# Designing a nanobody against an ArsR-type helix-turn-helix protein

The target is an HTH arsR-type domain-containing protein from unclassified Chitinophaga.

Target sequence: MRQPDPFQAIADPGRREILFLLSKEKLSMNALAENFDISRPAVSKHVKILYEAGLIMITEQGRERYCELSAGI

Starting nanobody, numbered sequentially along the chain: QVQLVESGGGLVQAGDSLRLACAASGITSSTYAMGWFRQAPGKEREYIARISPSGLLTYYADSVKGRYTISRDNAKNTAYLQMNSLKPEDTANYYCAAGKVYRRLDSEESVDYWGQGTQVTVSS

Predicted starting complex, target first:
């Protein structure tokens, strides 16, 4: 079985910044996108990589999708 | 009450280097993006650099690219601006800025907190 390599998931500085922000609070996808000087599609791609590596969880609440660090990480 | 206090300004010769510091209090700086603006005599305040809350992402205005480096030490609630190869046109009052949204620190309308400023004068 192939699983995303956690080391590769955190190699990118933008993905490390996302994890840093989420270490402080749970943030919606929109709030994360607002915090970065990169395109919204690029932020979504980063979030997907982190999710598939098991580093974050994504929860739907109403029409919003919220990101937070995975428990035990 | 939030305070940003700049230090490190002064009079230097063209070609010299200078390092500015901005000490934050009343906030935990690691939850804020930080940046620097400057205002030369008779001109509008100009964005020059910003740094993300973790310190991993930096951005610079074209006017200072390659000469200035922004950094931060979150343990000290302090941001720094290293200025190299200074020119007389770098003479200005330099302001620290802080904001919760990293993108918005490139315009003064989006700054949440300002410092009082520190003067940098570069003689020819």
């Amino acid at each position: 079985m192939r699983q995303p390599d956690p080391f590769q998931a955190i190699a990118d500085p933008g993905r490390r910044e996302i994890l840093f922000l989420l270490s402080k609070e749970k943030l919606s996808m929109n709030a994360l996108a607002e915090n970065f000087d990169i395109s919204r599609p690029a932020v979504s791609k980063h979030v997907k990589i982190l999710y598939e590596a098991g580093l974050i969880m994504i929860t739907e609440q109403g029409r919003e999708r919220y990101c937070e660090l995975s428990a035990g990480i | 009450q939030v305070q940003l206090v700049e230090s490190g300004g002064g009079l230097v010769q063209a070609g010299d280097s200078l390092r500015l510091a901005c000490a934050a209090s009343g906030i935990t700086s690691s939850t804020y993006a930080m940046g620097w603006f400057r205002q030369a005599p008779g001109k509008e305040r100009e964005y020059i650099a910003r740094i993300s809350p973790s310190g991993l992402l930096t951005y610079y205005a074209d006017s200072v690219k390659g000469r200035y480096t922004i950094s931060r030490d979150n343990a000290k609630n302090t941001a720094y601006l290293q200025m190299n190869s200074l020119k007389p046109e770098d003479t200005a009052n330099y302001y620290c800025a802080a904001g919760k949204v990293y993108r918005r620190l490139d315009s003064e309308e989006s700054v949440d907190y300002w410092g009082q400023g520190t003067q940098v004068t570069v003689s020819s």

Every structure and outcome here is computed, and none has been confirmed by experiment.

## Design 1

Problem: What happens when Y102->D trades an aromatic ring for an acid in the binder's CDR3?

Solution: Predicted affinity holds about level. The model cannot place either nanobody reliably on the target, so there are no contacts to compare. The starting sequence remains the running best.

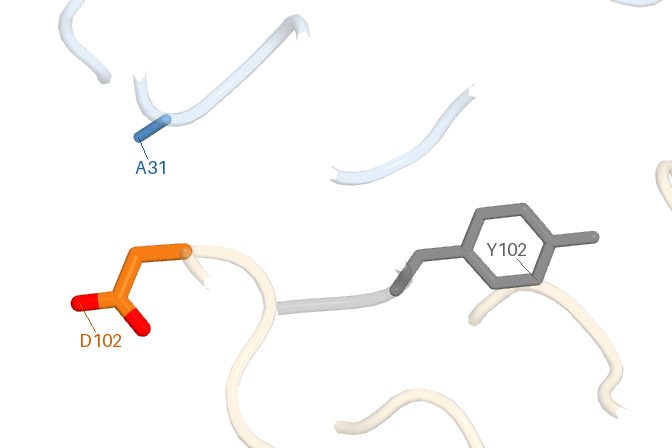
Y102->D is shown with target A31, with the old side chain gray, the new one orange and the target blue. In every panel, a dashed line is a polar contact in that particular model; only those that persist from model to model count as bonds in the text.

## Design 2

Problem: How does the binder fare with R50->Y + S52->K in CDR2 and R103->Y in CDR3?

Solution: It is less likely to bind, by the model. Two arginines become aromatic and a new positive charge appears, but the pose stays uncertain and no single replacement can be blamed.

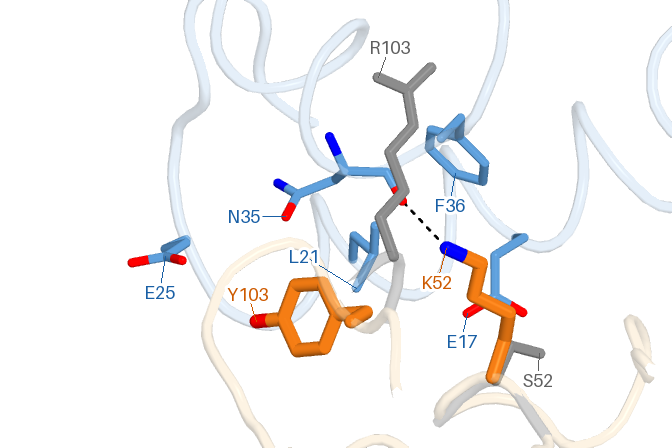
R103->Y and S52->K appear with target E17, L21, E25, N35 and F36.

## Design 3

Problem: What comes of S52->F + K100->R, a ring in CDR2 and a different basic group in CDR3?

Solution: Predicted affinity falls. Without a trustworthy pose, contacts offer no explanation, and the pair is set aside.

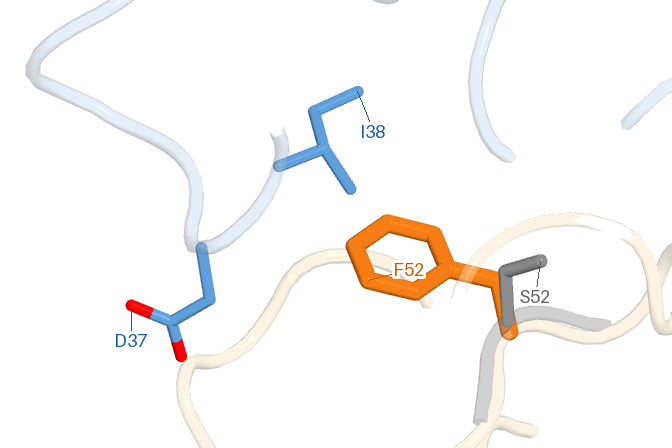
S52->F is drawn with target D37 and I38.

## Design 4

Problem: Does L57->T, a shorter and more polar side chain in CDR2, change anything?

Solution: The model rates binding less likely. Leucine's larger hydrophobic surface may be useful here, though neither pose is dependable enough to show it.

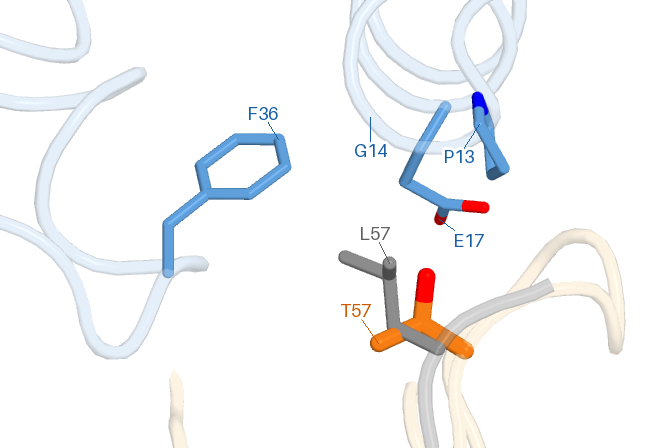
L57->T is shown with target P13, G14, E17 and F36.

## Design 5

Problem: What does removing a CDR3 charge through R103->N do?

Solution: Predicted affinity hardly moves. The binder still has no settled position on the target, and the running best keeps its arginine.

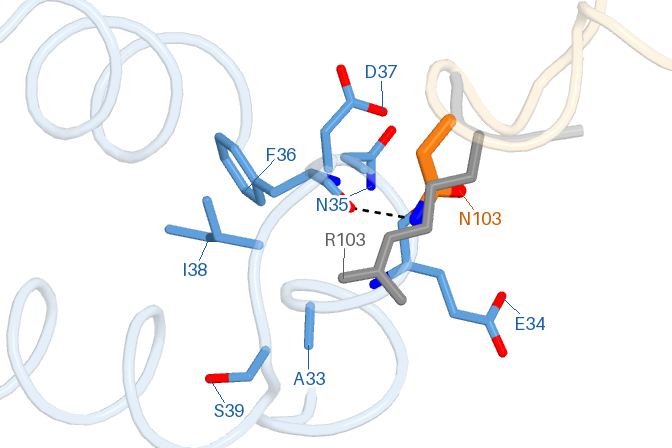
R103->N appears with target residues A33 through S39.

## Design 6

Problem: How do S54->I + K100->S + V101->L play out across CDR2 and CDR3?

Solution: Together they lower predicted affinity. They add hydrophobic bulk and remove a charge, but the placement remains too doubtful to connect either change to the result.

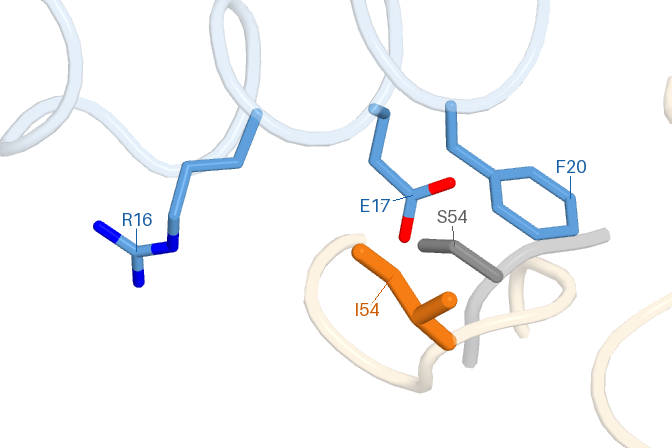
S54->I is drawn with target R16, E17 and F20.

## Design 7

Problem: What follows from S54->N + Y102->F + R103->M, which enlarge a polar CDR2 residue and make CDR3 more hydrophobic?

Solution: This design is less likely to bind, by the model. No reliable interface emerges to explain why.

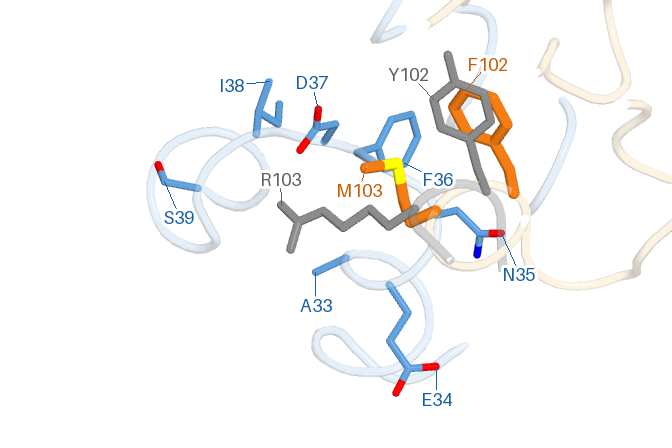
R103->M and Y102->F are shown with target residues A33 through S39.

## Design 8

Problem: What does S54->V do on its own?

Solution: Predicted affinity falls, with the pose still unresolved. Isoleucine, asparagine and now valine at binder position 54 all appear in weaker predictions. Only valine is tested alone, but the pattern suggests little room for anything larger than serine.

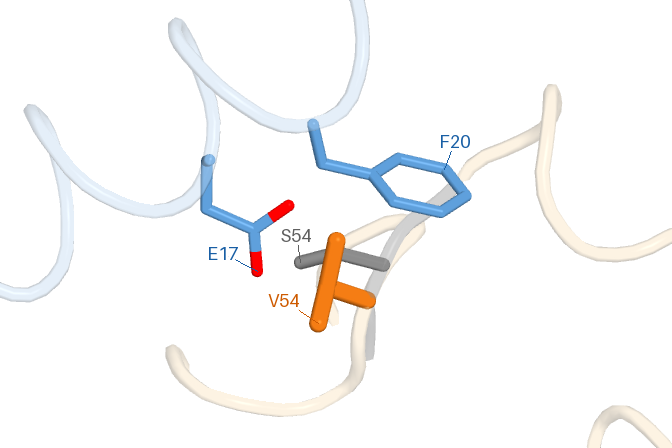
S54->V appears with target E17 and F20.

## Design 9

Problem: What is the effect of T31->Y in CDR1 combined with S52->P + S54->G in CDR2?

Solution: Predicted affinity rises sharply, and this design becomes the running best. The model now settles on a pose. Binder Y31 lies against target K24, P52 rests on target E17, and the backbone of G54 hydrogen-bonds to that same helical glutamate.

Proline restricts a loop, while glycine permits tight turns and close approach, so the pair may shape CDR2 to fit the helix. Tyrosine offers a broad face to lysine's long side chain. Since all three arrive together, their shares of the gain are unknown.

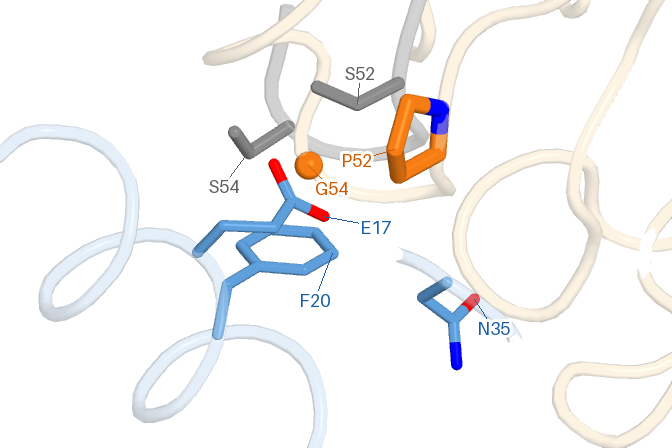
S54->G and S52->P are drawn with target E17, F20 and N35.

## Design 10

Problem: How does the running best respond to S30->R + L57->F, larger side chains in CDR1 and CDR2?

Solution: Predicted affinity drops steeply, and the pose becomes uncertain again. Binder S30 had touched target F20 and hydrogen-bonded to K24, while L57 had nestled against target P13, G14 and F36. Arginine might repel K24, or phenylalanine might crowd the leucine's site; either could account for the loss.

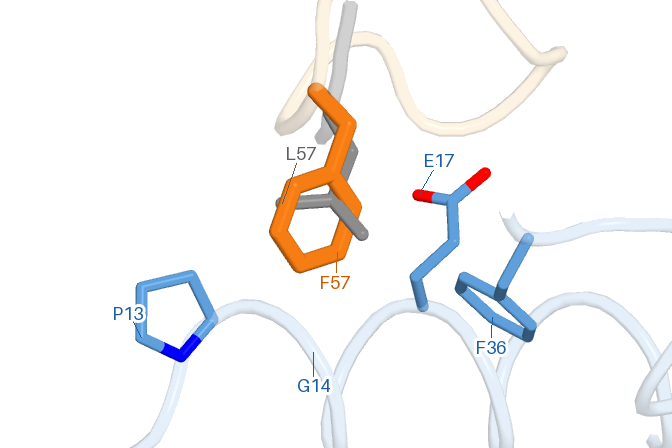
L57->F is shown with target P13, G14, E17 and F36.

## Design 11

Problem: What about G54->R + Y102->M, a long basic residue in CDR2 and a flexible hydrophobic one in CDR3?

Solution: Binding is far less likely, by the model, and no dependable pose survives. Binder G54 had offered its backbone to target E17, and Y102 had leaned on target A31. Arginine could in principle pair with glutamate, but its bulk may prevent that close approach. This fits the earlier results at position 54, although methionine could also contribute.

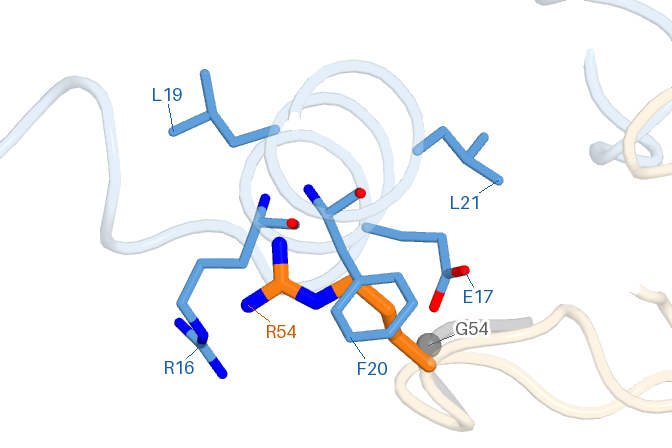
G54->R appears with target R16, E17, L19, F20 and L21.

## Design 12

Problem: What does a bigger CDR3 ring, Y102->W, do?

Solution: Predicted affinity falls. Tryptophan touches target A31 just as tyrosine does, so the extra surface finds no new partner. The contacts alone do not explain the decline.

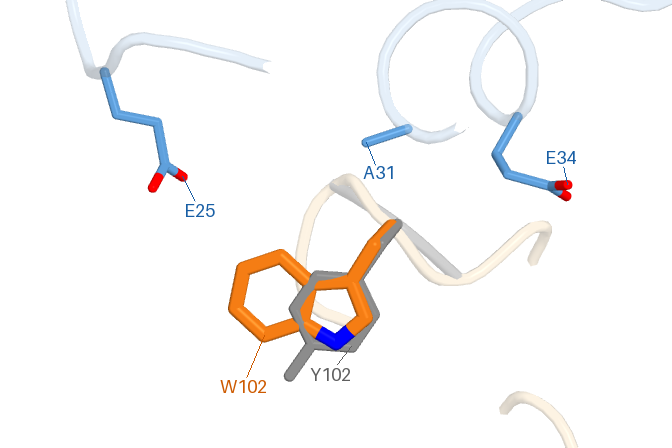
Y102->W is drawn with target E25, A31 and E34.

## Design 13

Problem: How do K100->R + Y102->D fare together in CDR3?

Solution: Predicted affinity rises, and both replacements enter the running best. Binder K100 only grazed target E25, whereas R100 forms a salt bridge with this loop residue, perhaps thanks to arginine's reach and broad charged tip. D102 keeps the contact with target A31.

The salt bridge is a plausible cause, but the pair is not separated on this background. Both replacements appeared earlier without benefit, in binders that had no settled pose to build on.

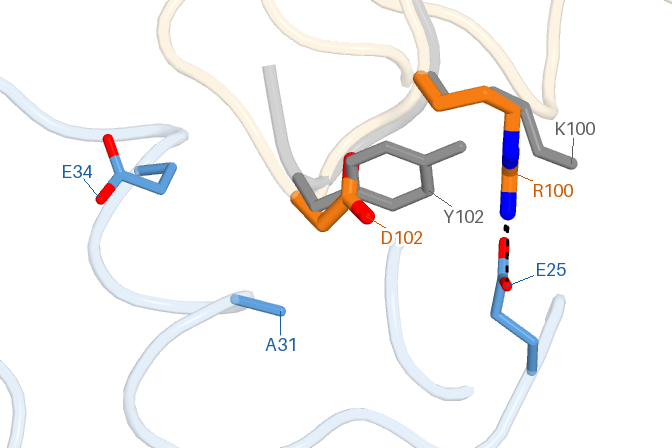
Y102->D and K100->R are shown with target E25, A31 and E34.

## Design 14

Problem: What happens when L56->F makes a hydrophobic CDR2 residue aromatic?

Solution: The design is more likely to bind, by the model, and takes over as the running best. Binder L56 lay against target R16 and E17, with a backbone hydrogen bond to E17. F56 keeps all of this and also reaches target P13 and F20. The ring probably covers more of the helix's nonpolar surface, and here the gain belongs to a single replacement.

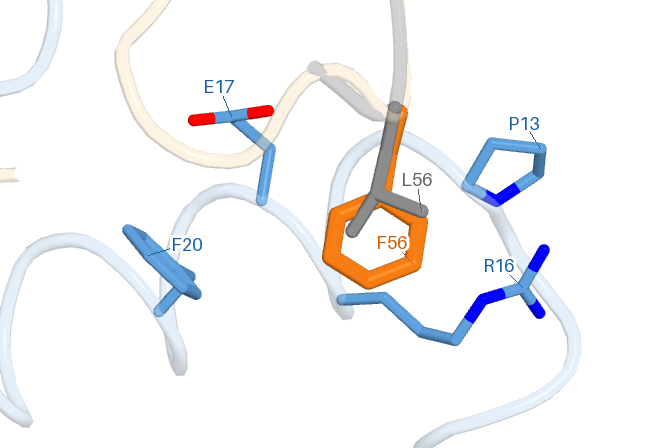
L56->F appears with target P13, R16, E17 and F20.

## Design 15

Problem: What results from reworking CDR2 with R50->W + G55->N + Y59->R?

Solution: Predicted affinity falls a long way, and the model loses its hold on the pose. Binder R50 had formed a salt bridge with target D37, and G55 a backbone hydrogen bond to E17. Y59 had hydrogen-bonded to the backbone of target N35 while lying over F36 and D37. Losing the charge pair, the glycine's flexibility or the ring could each be responsible.

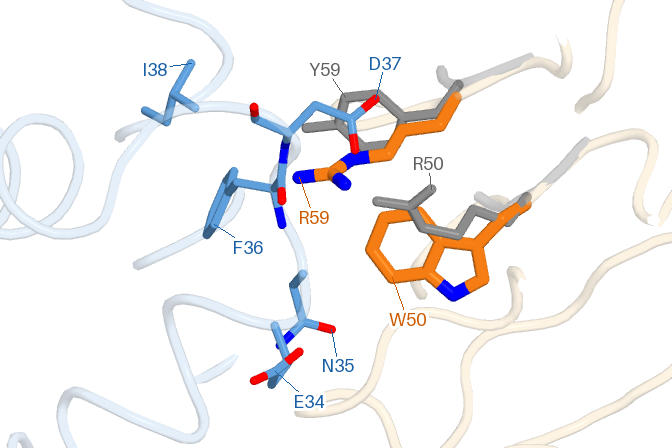
Y59->R and R50->W are drawn with target residues E34 through I38.

## Design 16

Problem: What does Y59->F, which removes only a hydroxyl, do in CDR2?

Solution: Predicted affinity is essentially unchanged, so the running best retains tyrosine. The hydrogen bond to the backbone of target N35 disappears, but F59 still touches N35, F36 and D37. Binder R50 also gains a hydrogen bond to the backbone of target F36. The hydroxyl seems dispensable, possibly because this new bond compensates.

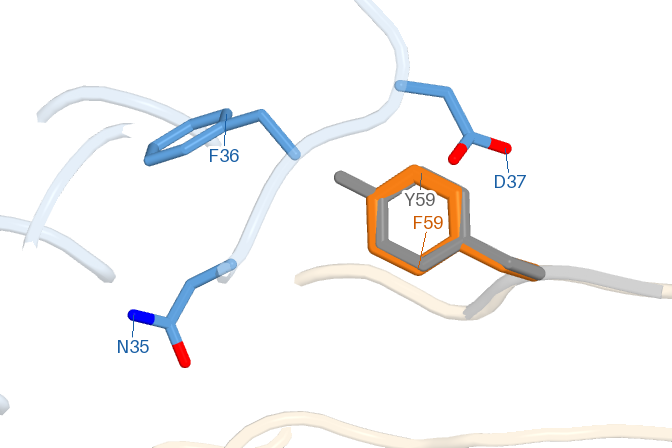
Y59->F is shown with target N35, F36 and D37.

## Design 17

Problem: What follows when D102->N + R104->M neutralize an acid and a base in CDR3?

Solution: By the model, binding becomes less likely. Binder R104 had a salt bridge with target D37, a hydrogen bond to the backbone of F36, and another from its own backbone to E34. M104 makes no lasting contact.

Binder N102 touches target N35 and hydrogen-bonds to its backbone, where D102 only brushed A31 and E34. Binder V101 and R103 also gain contacts with E34, but V101 leaves target L21, P52 leaves N35 and Y59 leaves F36. The missing arginine probably outweighs the gains, though it is not tested alone.

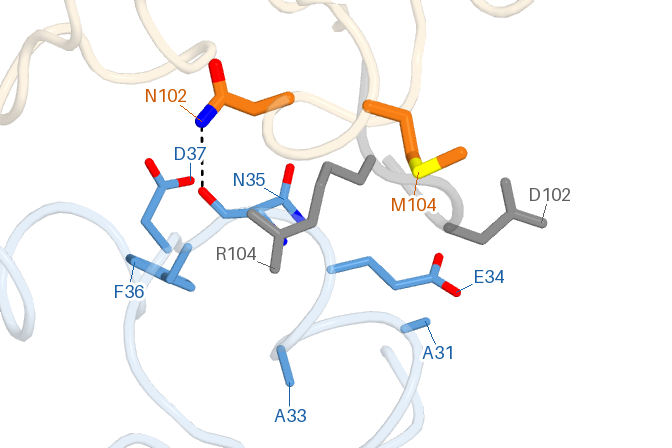
R104->M and D102->N appear with target A31 and residues A33 through D37.

## Design 18

Problem: How does the binder fare with smaller residues in CDR2 and CDR3, Y59->N + R100->G?

Solution: Predicted affinity plunges, leaving no credible pose. Binder position 59 gives up the ring that covered target F36 and D37, and position 100 can no longer form a salt bridge with E25. Since phenylalanine is tolerated at 59, the ring may matter more than polarity, but the two losses cannot be separated.

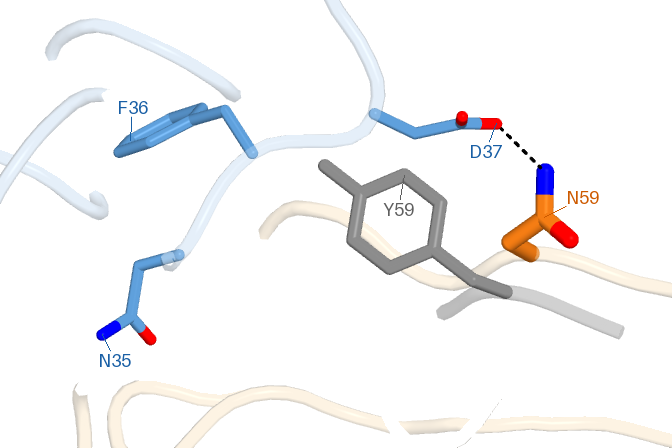
Y59->N is drawn with target N35, F36 and D37.

## What this target wants from a binder

Design 14 is the best overall, with a confidently modelled interface and predicted affinity far above the start. It carries T31->Y + S52->P + S54->G + L56->F + K100->R + Y102->D.

Final sequence: QVQLVESGGGLVQAGDSLRLACAASGITSSYYAMGWFRQAPGKEREYIARIPPGGFLTYYADSVKGRYTISRDNAKNTAYLQMNSLKPEDTANYYCAAGRVDRRLDSEESVDYWGQGTQVTVSS

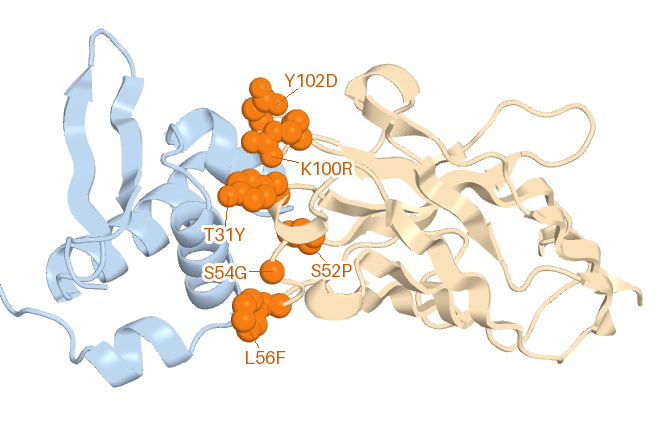
The final complex shows the target in pale blue and the binder in pale orange, with side chains that differ from the start as orange spheres.

The predictions favor a compact CDR2 turn against the target helix running from P13 to K24. Binder P52 and P53 supply nonpolar contact, while the backbones of G54, G55 and F56 hydrogen-bond to target E17. An aromatic ring at binder position 56 spans target P13 to F20, and leucine at 57 fits beside P13, G14 and F36. In CDR1, small polar S30 and aromatic Y31 meet target K24.

They also favor arginines facing the target's acidic loop residues: binder R100 for E25, and R50 and R104 for D37. Binder position 59 suits either tyrosine or phenylalanine over target F36 and D37, while hydrophobic V101 rests on target L21 and L27.

The predictions argue against bulk at binder position 54, tryptophan at 102 and threonine at 57, the last tested only before a pose emerged. Enlarging positions 30 and 57, removing the interface arginines and losing the ring at 59 also look unfavorable, although that evidence comes from combined replacements.